User: The target is protein cereblon from Cacopsylla melanoneura.

Target sequence: MSFSRVRLFFCILFALVNSNLEEVKEDYILCKSCGAEVSSALKIIDIKSPFGDNYHLESLFGVDVPVQELTNPYGIKFSVITVRSTLCVGEFGPWYSADSWFPGFAWKLCRCSKCNSHVGWVFEPIDSELETTTLERVTTSEQGFNALILSKVISEFYSDSLIYA

Starting minibinder: MSESFKKLFGKPPKEAKAYFKFRLEVRKLLKEMGLEQILDILLDAADRAGIKYDEEFMKEVIEELKKMVEKHKKEQAENQ

The two are predicted to dock like this:
């Protein structure tokens, strides 16, 4: 029986109704595997990797979005977009500077908070004088950003259209 | 339907289809009450609260929202 979960859901709903939220129209970027929110079209930014291929604009999420191909050391290619923030969760453990696609940034894998799907990476700036062990103290900053794997996410508006089609 | 969306996104896996249907149905029911703007924040907050979306939960939420919509419609008709 889901009674307590249903009660909590409606408690959240009524709290939001009472908060008088502004109507905001934006396309959300969802985890394709489970539908959890990962980011939104309003958070898309243009950060080009000097190691990327095929940098170009695509019409996605109702806007022109910079897309690039990034290849990892194992030869796996990812078509990615960059966003200023996400709801995905960086993996537990240290930050890595090796094999970073963005010079001056350490990285972690970023996973869907709901289903743990690998949806992208978190990047945070590093001090050029420090080693990877000091990177464990790096916190989220305004210079940080994420890359999201296009094949692992989906537009909310597009997913709605698939059900009606 | 845009061809660029089809080429780049594809389709969610079959096991996620029930949740995507749930998400859309909740959107429709909220819209009938003038509450569409709360959908994404509501679902994100529910996820953060640890609510699991099994079939029983999704069915019960939809049924309760339908009751709220019917009550809303009845109140509007009586206030004309």
């Amino acid at each position: 029986m889901s009674f307590s979960r249903v009660r909590l859901f409606f408690c959240i709903l009524f709290a939001l109704v009472n908060s008088n939220l502004e109507e905001v129209k934006e396309d959300y970027i969802l985890c394709k595997s489970c539908g959890a929110e990962v980011s939104s079209a309003l958070k898309i930014i243009d950060i080009k990797s000097p190691f990327g291929d095929n940098y170009h604009l695509e019409s996605l999420f109702g806007v022109d979005v910079p897309v690039q191909e990034l290849t990892n050391p194992y030869g796996i290619k990812f078509s990615v977009i960059t966003v200023r923030s996400t709801l995905c969760v960086g993996e537990f453990g240290p930050w890595y500077s090796a094999d970073s696609w963005f010079p001056g940034f350490a990285w972690k894998l970023c996973r869907c908070s709901k289903c743990n799907s690998h949806v992208g990476w978190v990047f945070e700036p590093i001090d050029s004088e420090l080693e990877t062990t000091t990177l464990e103290r790096v916190t989220t900053s305004e210079q940080g950003f994420n890359a999201l794997i296009l094949s692992k996410v989906i537009s909310e508006f597009y997913s709605d259209s698939l059900i009606y089609a | 339907m845009s061809e660029s969306f089809k080429k780049l996104f594809g389709k969610p896996p079959k096991e996620a289809k029930a949740y995507f249907k749930f998400r859309l149905e909740v959107r429709k029911l909220l819209k009938e009450m003038g509450l569409e703007q709360i959908l994404d924040i509501l679902l994100d907050a529910a996820d953060r609260a640890g609510i699991k979306y099994d079939e029983e939960f999704m069915k019960e939420v939809i049924e309760e929202l339908k009751k709220m919509v019917e009550k809303h419609k009845k109140e509007q008709a009586e206030n004309q």

Advisor: The structures and binding effects described here may be plausible, but all are computed rather than measured.

User: What does L24Q/D40M do to the starting binder?

Advisor: L24Q/D40M is predicted to improve binding and becomes the reference, the design that further mutations build on. In binder helix 2, L24 rests against target D160, I163 and Y164; Q24 keeps Y164 and hydrogen bonds to the backbone of target D160 and L162. In helix 3, D40 sits near the target's acidic E37 and E156, whereas neutral M40 packs against both and retains target Y28. Added hydrogen bonds and relieved repulsion may each contribute.

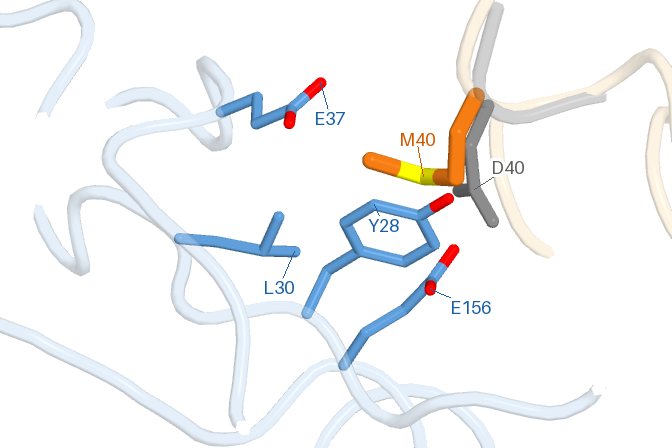
D40M, with the old side chain gray, the new one orange, and target Y28, L30, E37 and E156 blue. Dashes in these pictures mark polar contacts in a single prediction; the text counts only contacts that most of the models share.

User: How does F20D/Q24S/Q37K compare?

Advisor: F20D/Q24S/Q37K is far less likely to bind, by the model, and has no reliable bound arrangement. In the reference, binder F20 touches target G35, I154, S159 and Y164, while binder Q37 lies along target L21 to E23. Burying a charge at position 20 could be costly, and serine may not reach Q24's backbone partners.

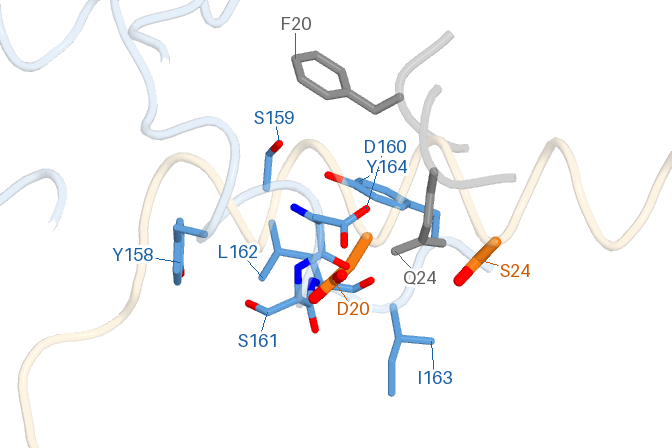
F20D/Q24S overlaid on the reference pose, beside target Y158 through Y164.

User: And F20L/L42V?

Advisor: Predicted binding is greatly reduced with F20L/L42V. Binder L20 keeps target G35 and Y164 but loses I154 and S159. In helix 3, V42 still meets target F9, I12, L13 and L16, as leucine does. Both replacements are smaller, so they may fill these surfaces less completely.

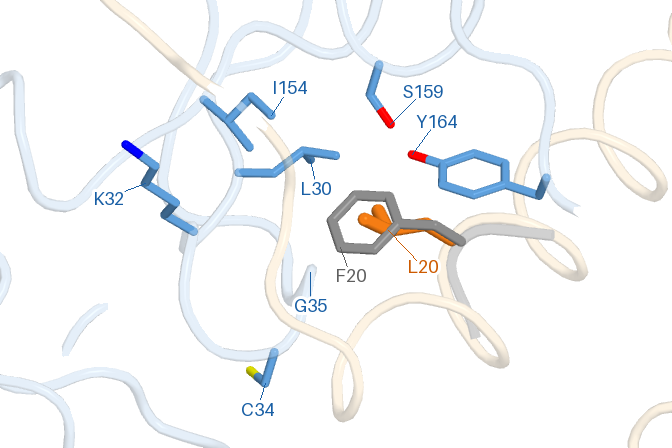
F20L near target G35, I154, S159 and Y164.

User: What about A16N/R27G?

Advisor: A16N/R27G is predicted to impair binding severely, leaving the binder's placement uncertain. Binder A16 only grazes target K32, S33 and C34, but binder R27 forms salt bridges with target E156 and D160. Glycine cannot make those bridges and may also loosen helix 2, which holds both positions.

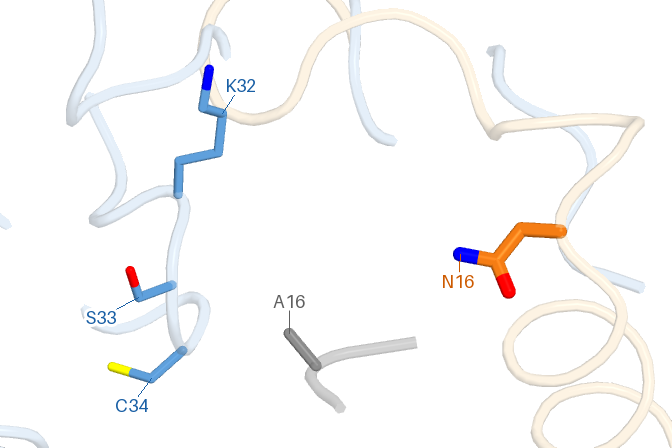
A16N superimposed on the reference pose, with target K32, S33 and C34.

User: What happens with R23N/D47Q?

Advisor: The R23N/D47Q candidate is expected to be a much weaker binder. In helix 2, R23 trades packing against target L30 and a salt bridge to E156 for a hydrogen bond to the target's G35 backbone. In helix 3, D47 trades its bridge to target K114 for a hydrogen bond to S113. Neutral amides may be poor substitutes for these charge pairs.

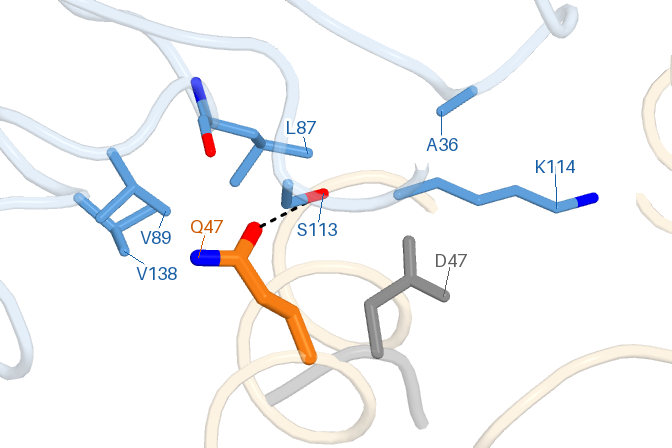
D47Q with target L87, S113 and K114.

User: How does S2T/L42N fare?

Advisor: For S2T/L42N, the predicted effect is strongly negative. Binder position 2 makes no lasting target contact either way. Binder N42 hydrogen bonds to the backbone of target I12 and L13 but loses leucine's contacts with target F9 and L16, and neighboring packing thins. A polar amide plausibly suits this oily helix poorly, though the mutation is not tested alone.

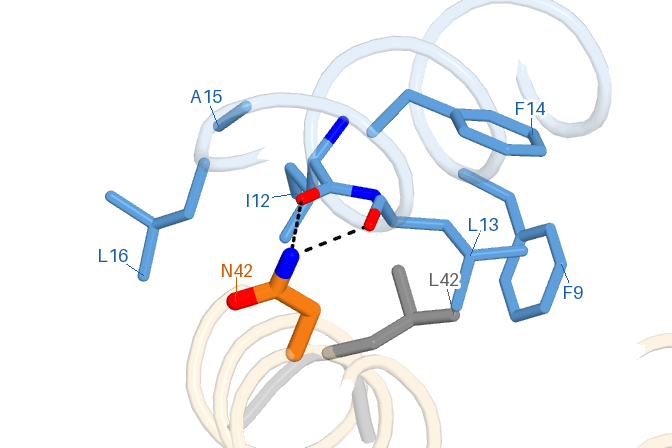
L42N facing target F9, I12, L13 and L16.

User: What is the prediction for P12R/V61I?

Advisor: By the model, P12R/V61I is much less likely to bind, and no dependable complex emerges. The binder's loop residue P12 normally touches target I154 and Y164, and V61 in helix 4 meets target F9 and F10. Lost loop rigidity or crowding by isoleucine could be responsible.

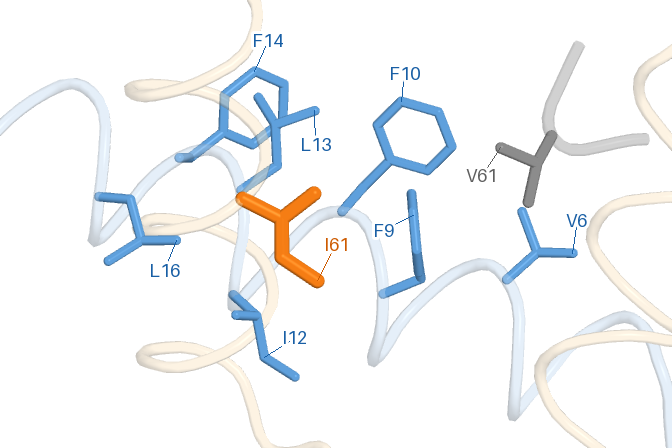
V61I laid onto the reference pose, near target V6, F9 and F10.

User: And P13H/Y19Q/L42F?

Advisor: P13H/Y19Q/L42F is predicted to impair binding greatly, with no trustworthy placement on the target. In the reference, binder P13 and Y19 cover the target loop from K32 to G35. The mutations may disturb that fit, and phenylalanine may be too bulky at binder position 42, but the effects cannot be separated.

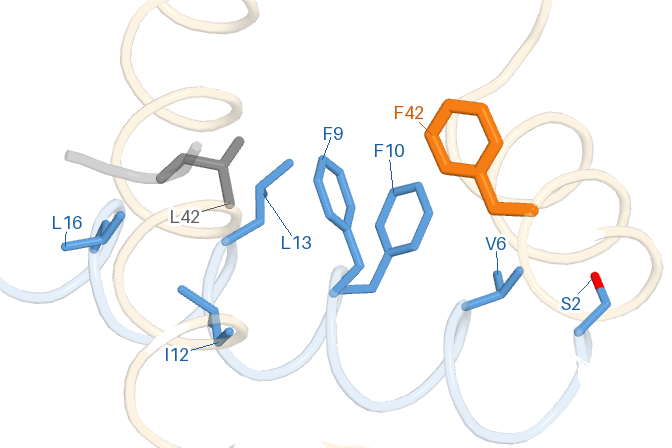
L42F overlaid on the reference pose, with target F9, I12, L13 and L16.

User: What does S4R/E56N do?

Advisor: Predicted binding is sharply reduced for S4R/E56N, and its bound position is unresolved. S4 in binder helix 1 has no consistent partner, and E56 in helix 4 touches only target S2. These sparse contacts do not explain so large an effect.

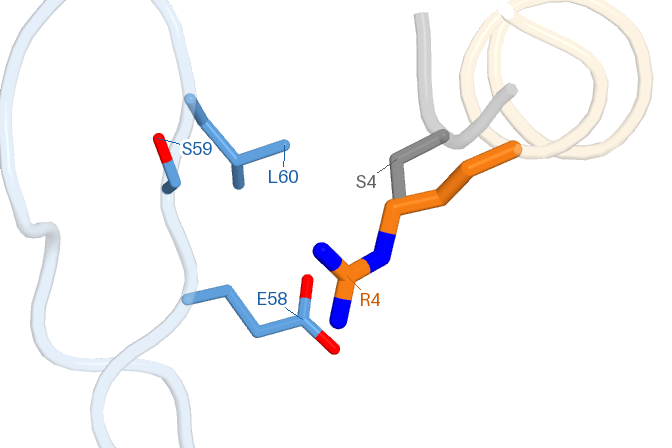
S4R beside target E58, S59 and L60.

User: How about Q37Y/A45F/E64S?

Advisor: Q37Y/A45F/E64S is expected to be a stronger binder and becomes the reference. In helix 3, Y37 keeps target L21 and E23 while dropping E22, and F45 reaches target L16 as well as I12, alanine's only partner. In helix 4, S64 retains the contact with target F10. The rings may cover the target's nonpolar surface more fully, although no single mutation can take the credit.

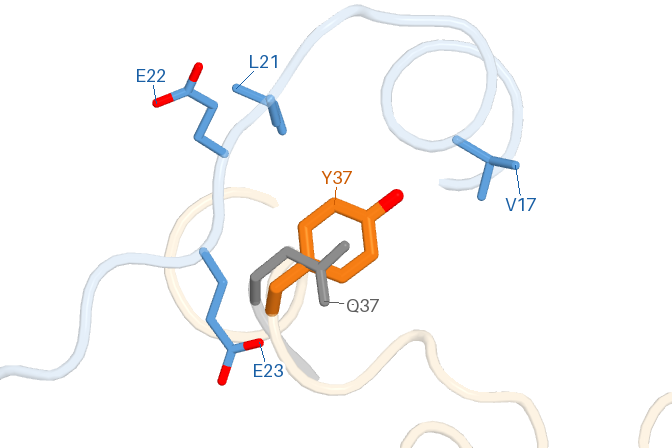
Q37Y with target V17, L21, E22 and E23.

User: What does L42H/F45Y do to that reference?

Advisor: The predicted effect of L42H/F45Y is negative. Both positions keep their packing partners, and binder H42 adds a hydrogen bond to the backbone of target F9, while binder A46 loses touch with that residue. Placing polar groups against target I12 and L16 may cost more than the new bond repays.

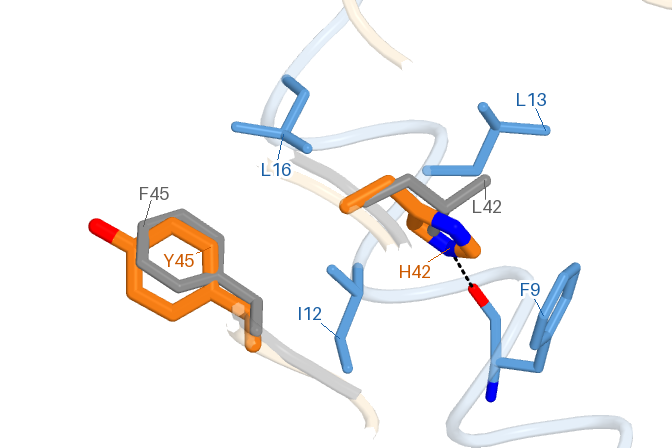
L42H/F45Y against target F9, I12, L13 and L16.

User: And M40Q/L43N/D54R?

Advisor: M40Q/L43N/D54R is expected to bind far more weakly, without a convincing bound structure. The binder's loop residue D54 normally pairs with target R5, so arginine there could bring repulsion. Helix 3 also becomes more polar, both where M40 meets target Y28, E37 and E156 and where L43 brushes target F9.

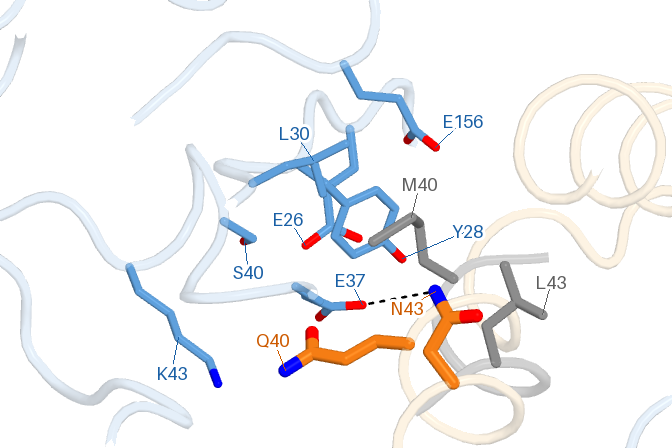
M40Q/L43N near target Y28, L30, E37 and E156.

User: How does Y37F/K52W turn out?

Advisor: Y37F/K52W is far less likely to bind, by the model, and cannot be placed with confidence. Binder Y37, beside target L21 and E23, loses only a hydroxyl. The binder's loop residue K52 has a backbone hydrogen bond with target R5 that tryptophan could in principle keep, so the contacts offer no clear cause.

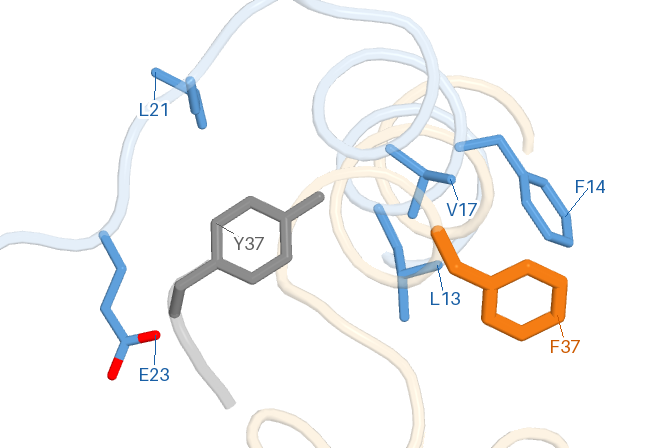
Y37F superimposed on the reference pose, with target V17, L21 and E23.

User: What about K11R/Y37F?

Advisor: With K11R/Y37F, predicted binding is essentially unchanged, so the reference stays. Binder F37 keeps tyrosine's partners. In the binder loop, K11 only skims target K32 and L162, whereas R11 packs against L162 and hydrogen bonds to the target's I163 backbone. Unless these mutations offset each other, the hydroxyl seems dispensable, which points toward K52W as the previous candidate's problem.

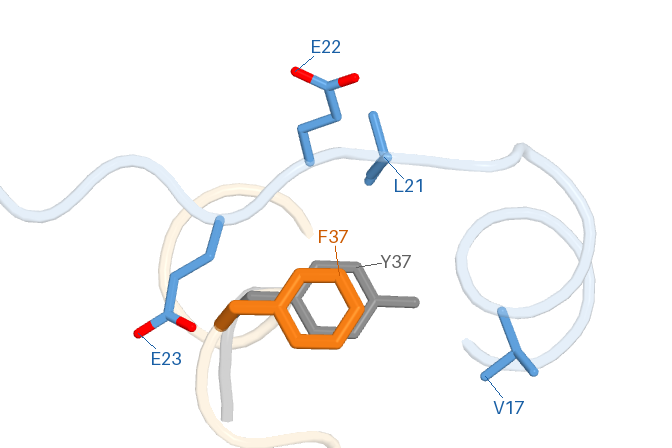
Y37F beside target V17, L21, E22 and E23.

User: What happens with F5M/K17H?

Advisor: Predicted binding is improved by F5M/K17H, and this candidate becomes the reference. M5 in binder helix 1 keeps target L60 and Y158, and H17 in helix 2 keeps target Y164. Nearby, binder S4 gains a hydrogen bond to target E58, binder K11 gains one to the target's I163 backbone, and binder P12 reaches target K32. The region may settle more snugly, through either mutation or both.

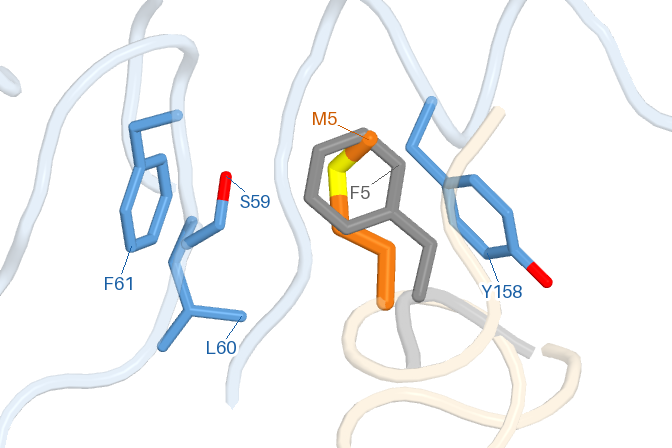
F5M with target S59, L60, F61 and Y158.

User: How does R23Y/E60I compare?

Advisor: R23Y/E60I has a strongly negative predicted effect and yields no reliable complex. Tyrosine cannot reproduce binder R23's salt bridge to target E156, and isoleucine lacks the polar side chain of binder E60, which hydrogen bonds to target S2 from helix 4. Either loss could matter.

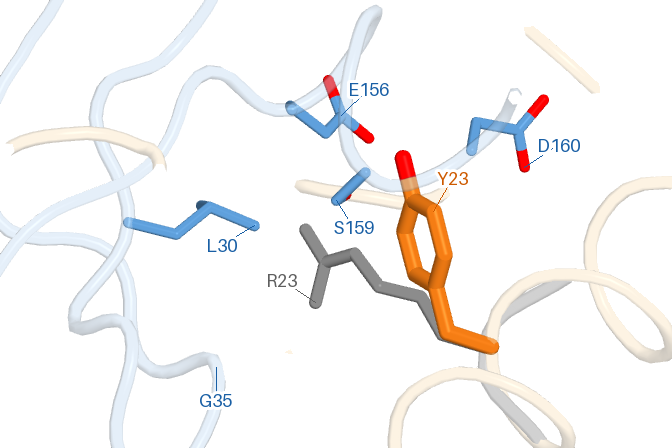
R23Y laid onto the reference pose, near target L30, G35 and E156.

User: And P13K/I41N?

Advisor: P13K/I41N is predicted to impair binding substantially. Binder P13 rests against target K32 and S33; lysine keeps S33 and forms a backbone-to-backbone hydrogen bond with K32. In helix 3, N41 retains isoleucine's partners, target L16 and L21. A floppier loop or an amide between leucines could explain the decline despite the surviving contacts.

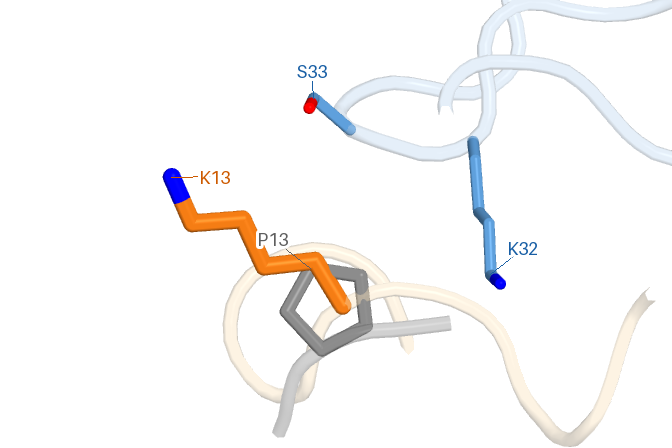
P13K beside target K32 and S33.

User: Which design is best overall?

Advisor: The design carrying F5M/K17H/L24Q/Q37Y/D40M/A45F/E64S is expected to be a much stronger binder than the start, and its interface is predicted with confidence.

Its sequence: MSESMKKLFGKPPKEAHAYFKFRQEVRKLLKEMGLEYILMILLDFADRAGIKYDEEFMKEVIESLKKMVEKHKKEQAENQ

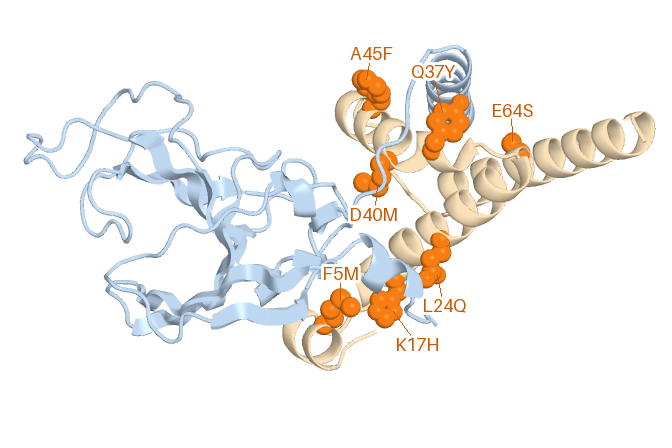
The whole final complex, with the target pale blue, the binder pale orange and side chains that differ from the start as orange spheres.

User: What does this target want from a binder?

Advisor: The predictions favor nonpolar coverage of the target helix bearing F9, F10, I12, L13 and L16, supplied by binder I38, I41, L42, F45, F57 and V61, with an aromatic residue at 37 beside target L21. A second patch, around target L60, I154, Y158 and Y164, takes binder M5, F9, H17 and F20. Around these patches, the favored design has Q24 bonding to the target backbone and neutral M40 beside the target's acids. It also keeps complementary charges: binder R23 and R27 at target E156, with R27 also reaching D160, binder D47 at target K114, and binder D54 at target R5.

Because the mutations come in groups, each positional preference is an inference. The predictions disfavor polar residues at binder 41 and 42, resizing L42, shrinking F20, replacing the loop prolines P12 and P13, and removing those salt bridges. An extra hydrogen bond does not appear to make up for lost hydrophobic fit or charge pairing.